# Mutating an antibody Fv against a copper chaperone

The target was a copper chaperone, or one domain of it: MDILVFKTNLRYRKHIHHIGSHLDTLKGVIRWNVDMHDKDRILRIEAQNLSPRVIENTLSHAGYSCEELE

The starting antibody Fv, comprising VH and VL, was: VH: EVQLVQSGAEVKKPGESLKISCKGSGYTFTDFPIGWVRQMPGKGLEWMGIINPLYGGTRYSPSFQGQVTISADKSITTAYLQWSSLKASDTAMYYCARYHYPDDEKNRSLWGQGTLVTVSS VL: DIVMTQTPLSSPVTLGQPASISCRSSQSLDEWNGFIYLSWLQQRPGQPPRLLIYEVSNRASGVPDRFSGSGAGTDFTLKISRVEAEDVGVYYCMQYLRGLGTFGGGTKVEIK

Modelled complex:
Amino acid sequence: MDILVFKTNLRYRKHIHHIGSHLDTLKGVIRWNVDMHDKDRILRIEAQNLSPRVIENTLSHAGYSCEELE
Amino acid sequence: EVQLVQSGAEVKKPGESLKISCKGSGYTFTDFPIGWVRQMPGKGLEWMGIINPLYGGTRYSPSFQGQVTISADKSITTAYLQWSSLKASDTAMYYCARYHYPDDEKNRSLWGQGTLVTVSS
Amino acid sequence: DIVMTQTPLSSPVTLGQPASISCRSSQSLDEWNGFIYLSWLQQRPGQPPRLLIYEVSNRASGVPDRFSGSGAGTDFTLKISRVEAEDVGVYYCMQYLRGLGTFGGGTKVEIK
């Protein structure tokens, strides 16, 4: 079980709901949150057997930027 | 203007296959998951499963895992519910429903009109 | 699996009087992302279900303000402040945690 951390351009509550509808249907995503007060809009994902690239691609296809930190 | 339109009623025999459809229009189809719900005659609602049409990812209720297949074709904005071999106990009304987007003032609840499936000898 | 238990099963009410429907989940619906995916649906006779309340207490567009939702953790309530004839039907709570929905068993509201 890993904590994946991403910098994003998520800005509004509606963006959080939008990506949530996708994250909640991805296999390997246990739970997630977005720190909207952080300037980088940090997305944290507790994951099992999931590549960070899947998360980056998911947000990209939904129209948002997403880049793994470290 | 936002709609989910389901395929028409079906009368089938046990052992036959069936694929029913749910066409979404008036919104970006890949933005929202589509779920399927069963309602047996005189009974309550049962969640069957969900598909994310962006990637084709599915999740099934344990009671329906292996019993049905949920799929989607995003090029024609359509989700499907499919049986390989129907049983009489599959007789029910089937609804598709779209994920509610809380900040979407145009979309309060989006449920299809239902597809009645009757399976009898 | 999260089991949703609704009470009462039937709620006959006099026109203009309040109705209250309870929904209890087998585990907390609180989520790390700060959302509580608890909804209330109405199914009028012969019609598909429709959304009344989402995220515990938010009325869907077009839902009269006589409908209100409340609750937290495992205990949730739908209230109708003054029942009207058009409110006859079956009401369901539904949770949708991590894409795995479950419904309560339903509460029939009818005019006595």

The site centred on a helical stretch of the target from Arg13 to Thr25, which included His17, His18 and His22. Around it lay the loop residues Leu26 and Lys27, a strand from Ile30 to Asn33, and another helix bearing Thr58, His61 and Ala62. Binder residues are prefixed VH or VL, unprefixed residues belong to the target, and numbering is sequential along each chain. All structures and outcomes here were predicted by computation, and none was measured. Each mutant was made from, and compared with, the best design so far, called the incumbent.

1. VL Gly99→Ala was predicted to be strongly deleterious. The glycine, in CDR-L3, had only grazed Asp24, yet with one added methyl group the Fv could not be placed reliably. The position may have lacked room for a side chain, or needed a backbone conformation that glycine adopts most easily.

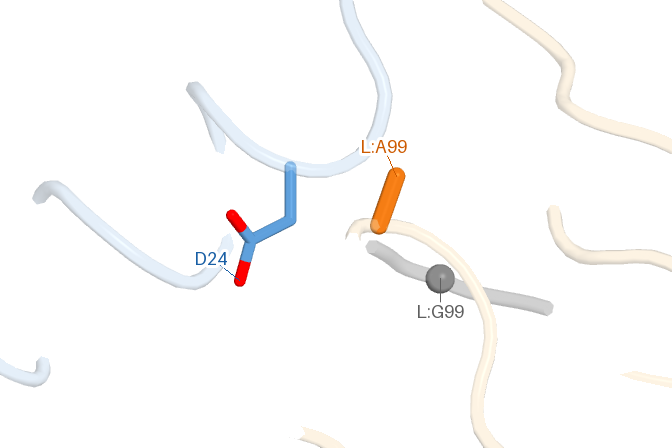
VL Gly99→Ala beside Asp24, with the old residue in gray, the new in orange and the target's in blue. Only one of the repeated predictions is pictured each time, with dashes for its possible hydrogen bonds; the discussion ignores those that don't recur across predictions.

2. VH Tyr101→Leu with VL Glu55→Trp ranked worse. The CDR-H3 tyrosine had rested against His17 and His18, while the CDR-L2 glutamate had formed a salt bridge with Arg13 and a hydrogen bond with His17. No dependable complex emerged, and losing either the ring or the charge could have been responsible.

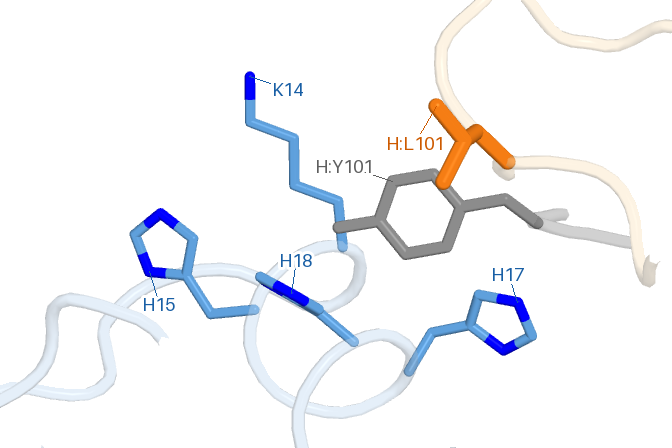
VH Tyr101→Leu with Lys14, His15, His17 and His18.

3. With VL Gly99→Ile, predicted affinity fell sharply. Replacing the glycine near Asp24 again left the binding geometry uncertain. Since small and large side chains both fared badly, the loop probably depended on glycine itself.

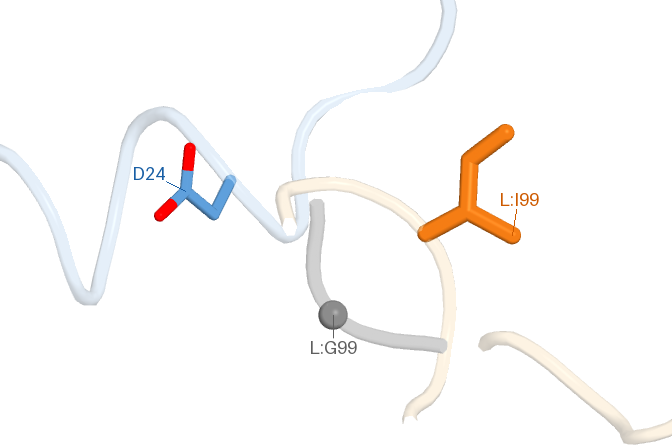
VL Gly99→Ile near Asp24, with the mutant laid onto the earlier design's pose.

4. VH His100→Phe was predicted to be beneficial, and this mutant became the incumbent. Neither side chain at this CDR-H3 position touched the target consistently. Elsewhere, VL Phe35 gained packing against target Trp32, and VL Tyr37 packed against and hydrogen-bonded to Asp24. The effect was presumably indirect, with the more hydrophobic ring perhaps settling the neighbouring loops.

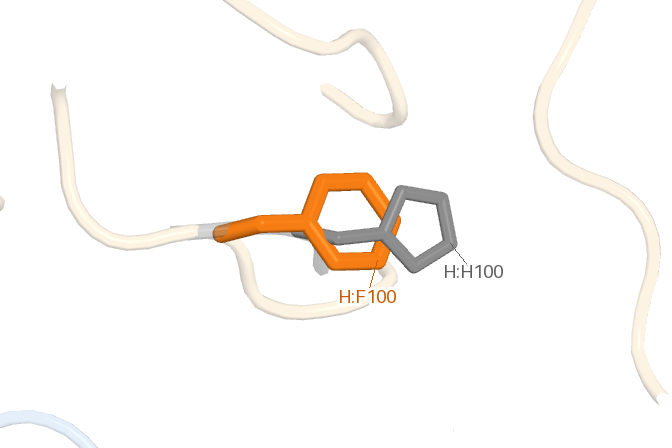
VH His100→Phe, with no target residue near enough to be drawn.

5. VH Pro102→Ile and VL Tyr37→Arg together were predicted to impair binding. The isoleucine kept proline's contact with His17 and added Lys14. The arginine, in CDR-L1, lay against target Trp32 and gave up the tyrosine's bond to Asp24. The Fv also shifted, costing CDR-H2 contacts with His22 and Thr25, although neither mutation could be singled out as the cause.

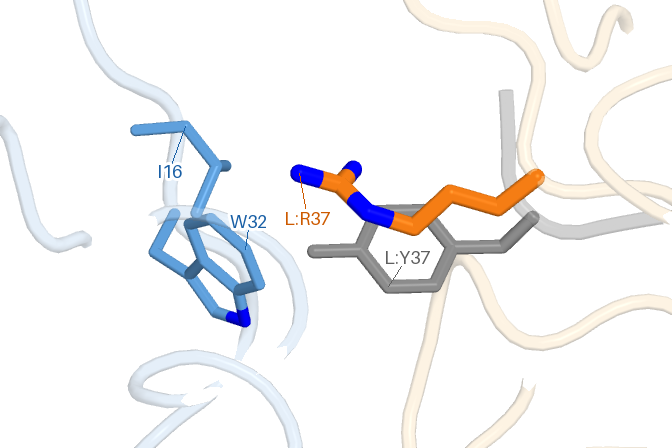
VL Tyr37→Arg with target Ile16 and Trp32, the old binder laid onto the new pose.

6. The combination of VH Pro33→Leu, VH Asn52→Ser and VH Tyr55→Leu ranked better and was carried forward. In CDR-H1, VH Leu33 added His22 to the proline's contacts with Ser21 and Thr25. In CDR-H2, VH Ser52 kept the hydrogen bond to His22 but met Thr25 through packing instead. VH Leu55 exchanged the tyrosine's hydrogen bonds, mostly to target backbone, for a seat among His22, Leu26 and Thr58. Nonpolar packing seemed to suit this patch, though the credit belonged to the set.

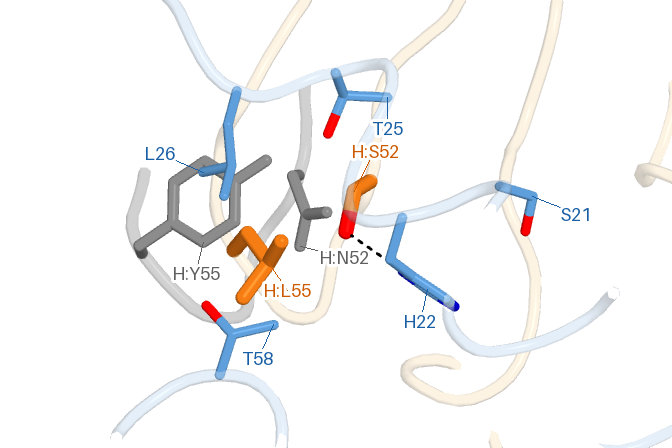
VH Tyr55→Leu and VH Asn52→Ser with target Ser21, His22, Thr25, Leu26 and Thr58.

7. For VH Gly56→Asp, VH Tyr99→Phe and VH Tyr101→Gly, the predicted effect was negative. VH position 56 made no lasting contact before or after. VH Phe99 lost the tyrosine's hydrogen bond to His17 and its packing on His17 and Ser21. VH Gly101 merely brushed His18, where tyrosine had covered His17, His18 and Ser21. New packing by VH Phe100 on this helix apparently did not compensate.

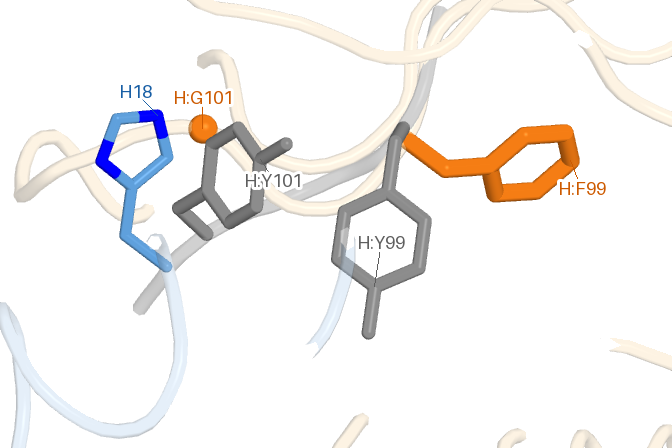
VH Tyr101→Gly and VH Tyr99→Phe with His18, the old binder laid onto the new pose.

8. VH Asp31→Asn with VL Phe35→His ranked far worse. The asparagine, in CDR-H1, preserved the backbone hydrogen bonds to His18 and His22. The CDR-L1 phenylalanine had packed against target Arg13, Ile16, His17 and Trp32; histidine gained a hydrogen bond to Arg13 but lost Ile16 and Trp32. Withdrawal from these hydrophobic residues seemed the likelier cause.

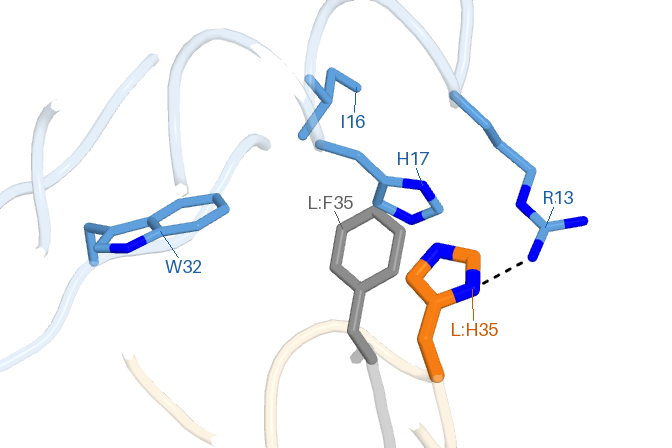
VL Phe35→His with target Arg13, Ile16, His17 and Trp32.

9. VH Asp31→Ala with VL Phe35→Glu was predicted to impair binding severely. The alanine kept the backbone bond to His18 but not to His22, the glutamate packed only against Arg13, and the Fv moved. This again suggested that a polar residue suited VL position 35 poorly, although that position was never changed alone.

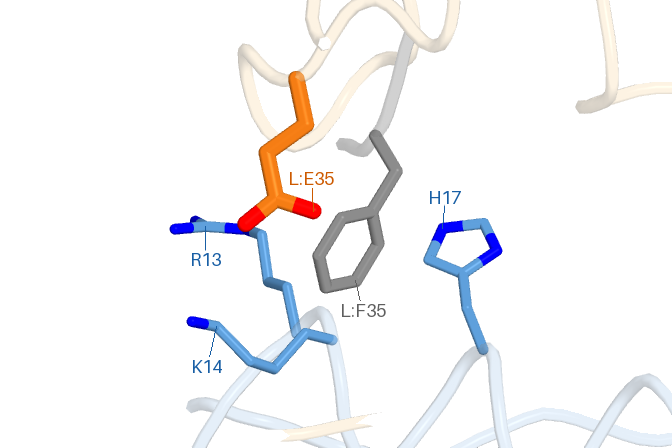
VL Phe35→Glu with Arg13, Lys14 and His17, the old binder laid onto the new pose.

10. When VH Leu55→Tyr, VH Tyr101→Gly and VL Arg98→Asn were combined, predicted affinity fell steeply. The restored VH Tyr55 contacted target His22, Thr58 and His61 but left Leu26. Glycine again removed the ring lying over His17, His18 and Ser21. The asparagine, in CDR-L3, took a positive charge away from Arg31 but made only faint contacts, and any electrostatic relief was evidently outweighed.

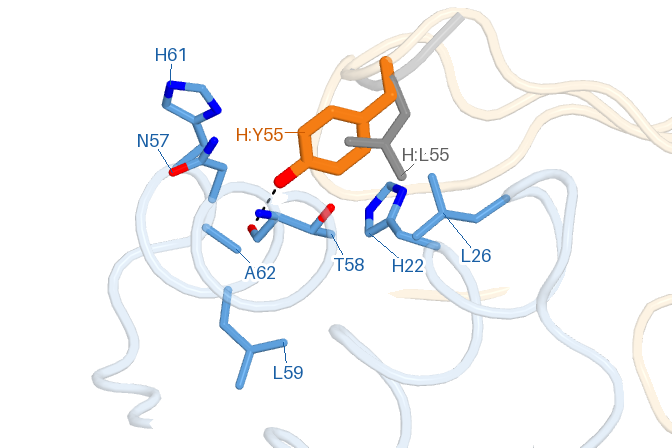
VH Leu55→Tyr among target residues including His22, Leu26, Thr58 and His61.

11. VH Ile50→Arg had a strongly negative predicted effect. The CDR-H2 isoleucine had scarcely reached Thr25, whereas arginine packed against it and hydrogen-bonded to the Asp24 backbone. However, VH Asp31 and VH Leu33 lost contacts with His22, and VH Leu55 lost Leu26. The long, charged side chain probably won its contacts by disturbing more valuable ones.

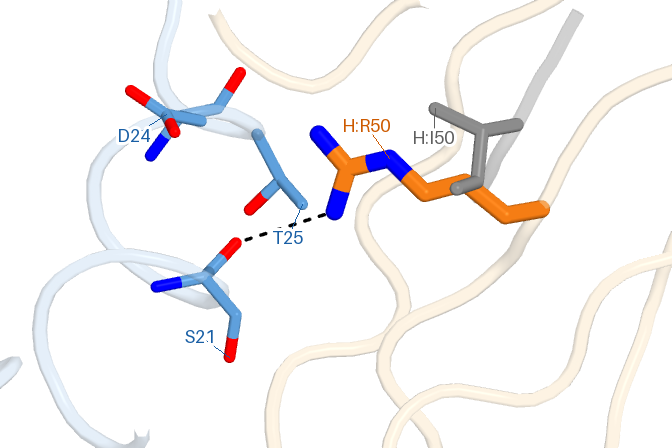
VH Ile50→Arg with Ser21, Asp24 and Thr25.

12. The adjacent mutations VH Leu54→Ile and VH Leu55→Pro were predicted to be deleterious. The isoleucine traded packing on His22 for a backbone hydrogen bond to it and packing on His61. Proline only skimmed target Leu26 and Thr58, suggesting that its compact ring could not fill the space leucine had occupied.

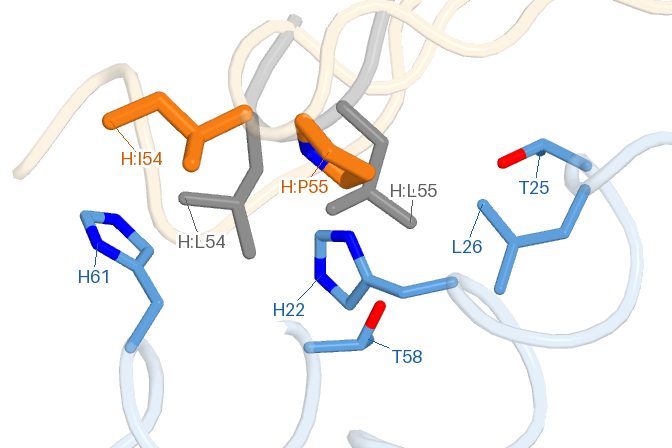
VH Leu55→Pro and VH Leu54→Ile with target His22, Thr25, Leu26, Thr58 and His61.

13. The mutant carrying VH Leu54→Asp and VH Arg59→Lys ranked much worse. In CDR-H2, the leucine had packed against His22, and the arginine had lain on Thr25 while bonding to the Asp24 backbone. The mutant had no reliable placement. Charge at a packing position and loss of arginine's hydrogen-bonding geometry were both plausible causes.

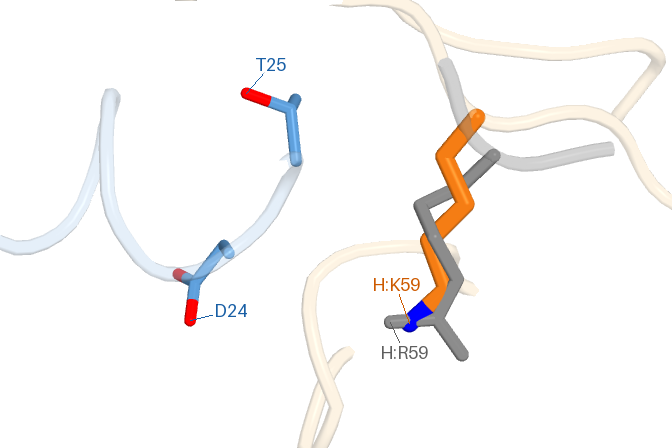
VH Arg59→Lys with Asp24 and Thr25.

14. With VH Pro102→Ser and VL Trp32→Ser, predicted affinity fell. VH Ser102 still packed against His17 and added a backbone hydrogen bond, although VH Tyr99 lost its hold on the helix. The CDR-L1 tryptophan had spread across target Arg31, Trp32, Asn33 and Arg44, a strand surface that serine hardly reached. Losing that broad ring probably mattered more.

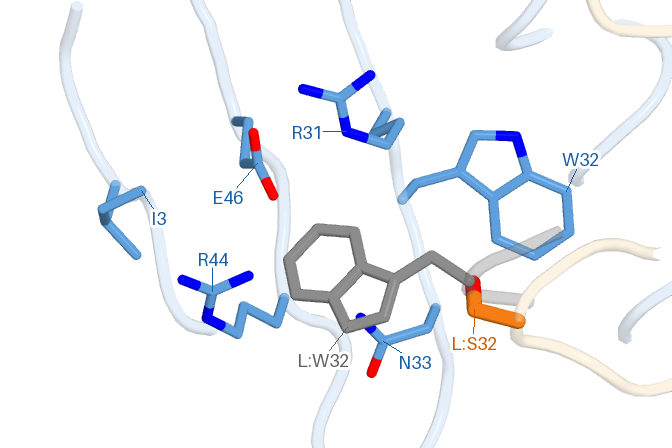
VL Trp32→Ser with target Ile3, Arg31, Trp32, Asn33, Arg44 and Glu46.

15. VH Pro102→Arg, VH Asp103→Lys and VL Gly34→Asp were jointly predicted to be highly deleterious. The arginine retained packing on His17, but the lysine lost the aspartate's contact with Lys14. VL position 34 remained at the fringe of Arg13. Making CDR-H3 more positive beside Arg13 and Lys14 may have caused repulsion.

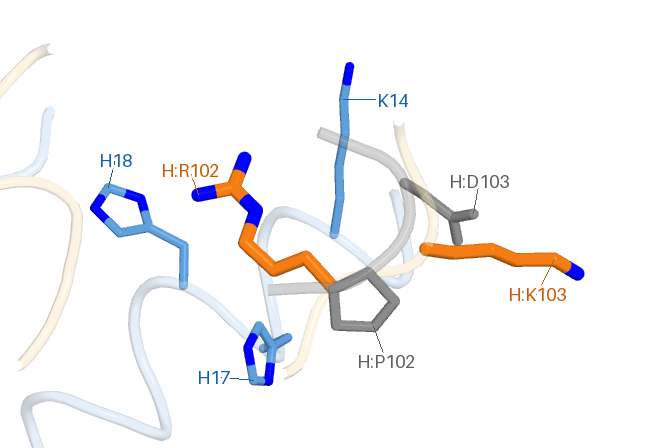
VH Pro102→Arg and VH Asp103→Lys with Lys14, His17 and His18.

16. VH Gly57→Glu with VL Gly101→Ser was predicted to improve binding, and both mutations entered the incumbent. Where the CDR-H2 glycine had only grazed Thr25, glutamate packed against Thr25 and Leu26. The VH Thr58 backbone gained a hydrogen bond to Lys27, and VH Leu54 reached His61 and Ala62, although VH Tyr99 lost His17 and VH Asp31 lost its bond to His18. VL position 101 made no steady contact in either form. The wider CDR-H2 footprint was the likelier explanation, but an indirect contribution from the serine remained possible.

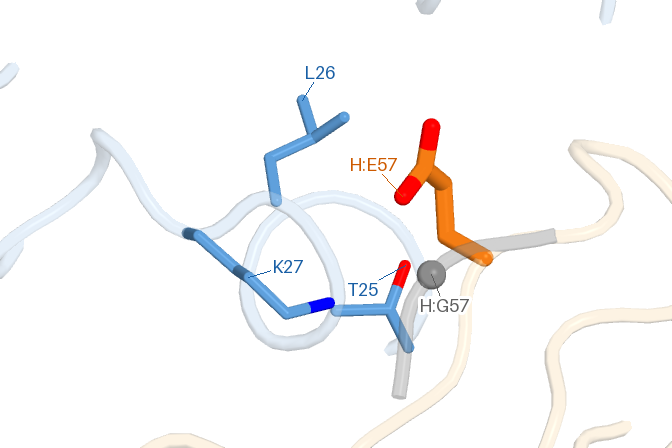
VH Gly57→Glu with Thr25, Leu26 and Lys27.

17. VH Asp103→Gln with VL Glu55→Tyr ranked worse. Both acidic residues had formed salt bridges with Arg13 in the incumbent. Glutamine only brushed Arg13 and Lys14, while tyrosine packed against and hydrogen-bonded to His17, contacts that VL Tyr37 lost. Leaving Arg13 without these charge partners probably explained the decline.

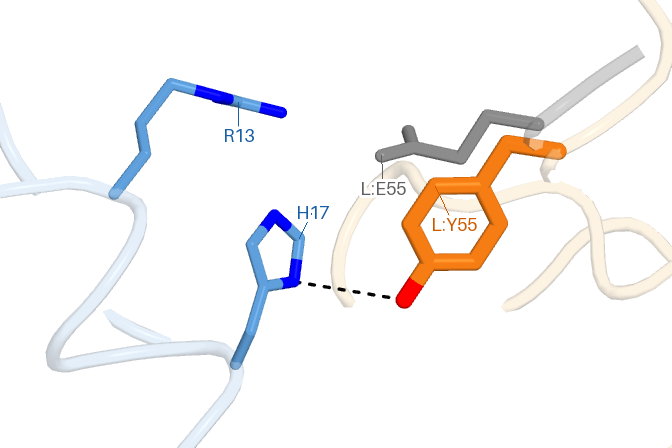
VL Glu55→Tyr with Arg13 and His17.

The best design overall was mutant 16, which ranked far better than the start and had a confidently predicted interface. It carried VH Pro33→Leu, VH Asn52→Ser, VH Tyr55→Leu, VH Gly57→Glu, VH His100→Phe and VL Gly101→Ser.

Its sequence was: VH: EVQLVQSGAEVKKPGESLKISCKGSGYTFTDFLIGWVRQMPGKGLEWMGIISPLLGETRYSPSFQGQVTISADKSITTAYLQWSSLKASDTAMYYCARYFYPDDEKNRSLWGQGTLVTVSS VL: DIVMTQTPLSSPVTLGQPASISCRSSQSLDEWNGFIYLSWLQQRPGQPPRLLIYEVSNRASGVPDRFSGSGAGTDFTLKISRVEAEDVGVYYCMQYLRGLSTFGGGTKVEIK

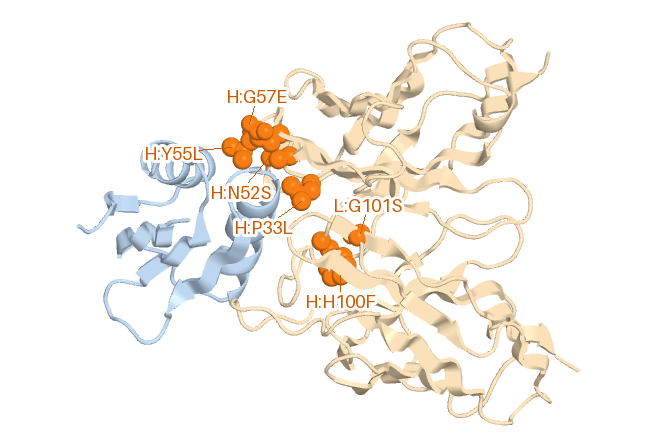
The final complex, with the target in pale blue, the binder in pale orange and side chains that differ from the start as orange spheres.

The predictions favored a binder that covered His22, Thr25 and Leu26 with aliphatic side chains, namely leucines at VH 33, 54 and 55, supported by VH Ser52, VH Glu57 and VH Arg59. They favored aromatic rings elsewhere: VH Tyr101 over His17 and His18, VL Phe35 against target Ile16 and Trp32, and VL Trp32 across the strands. Near Arg13 they preferred the acids VH Asp103 and VL Glu55. These preferences were inferred from combined mutations, whereas single mutations supported phenylalanine at VH 100, glycine at VL 99 and isoleucine over arginine at VH 50, despite little direct contact by the preferred residues. The predictions argued against trimming the contacting rings, making VL 35 polar, adding positive charge near Arg13 and Lys14, and crowding the surroundings of Asp24.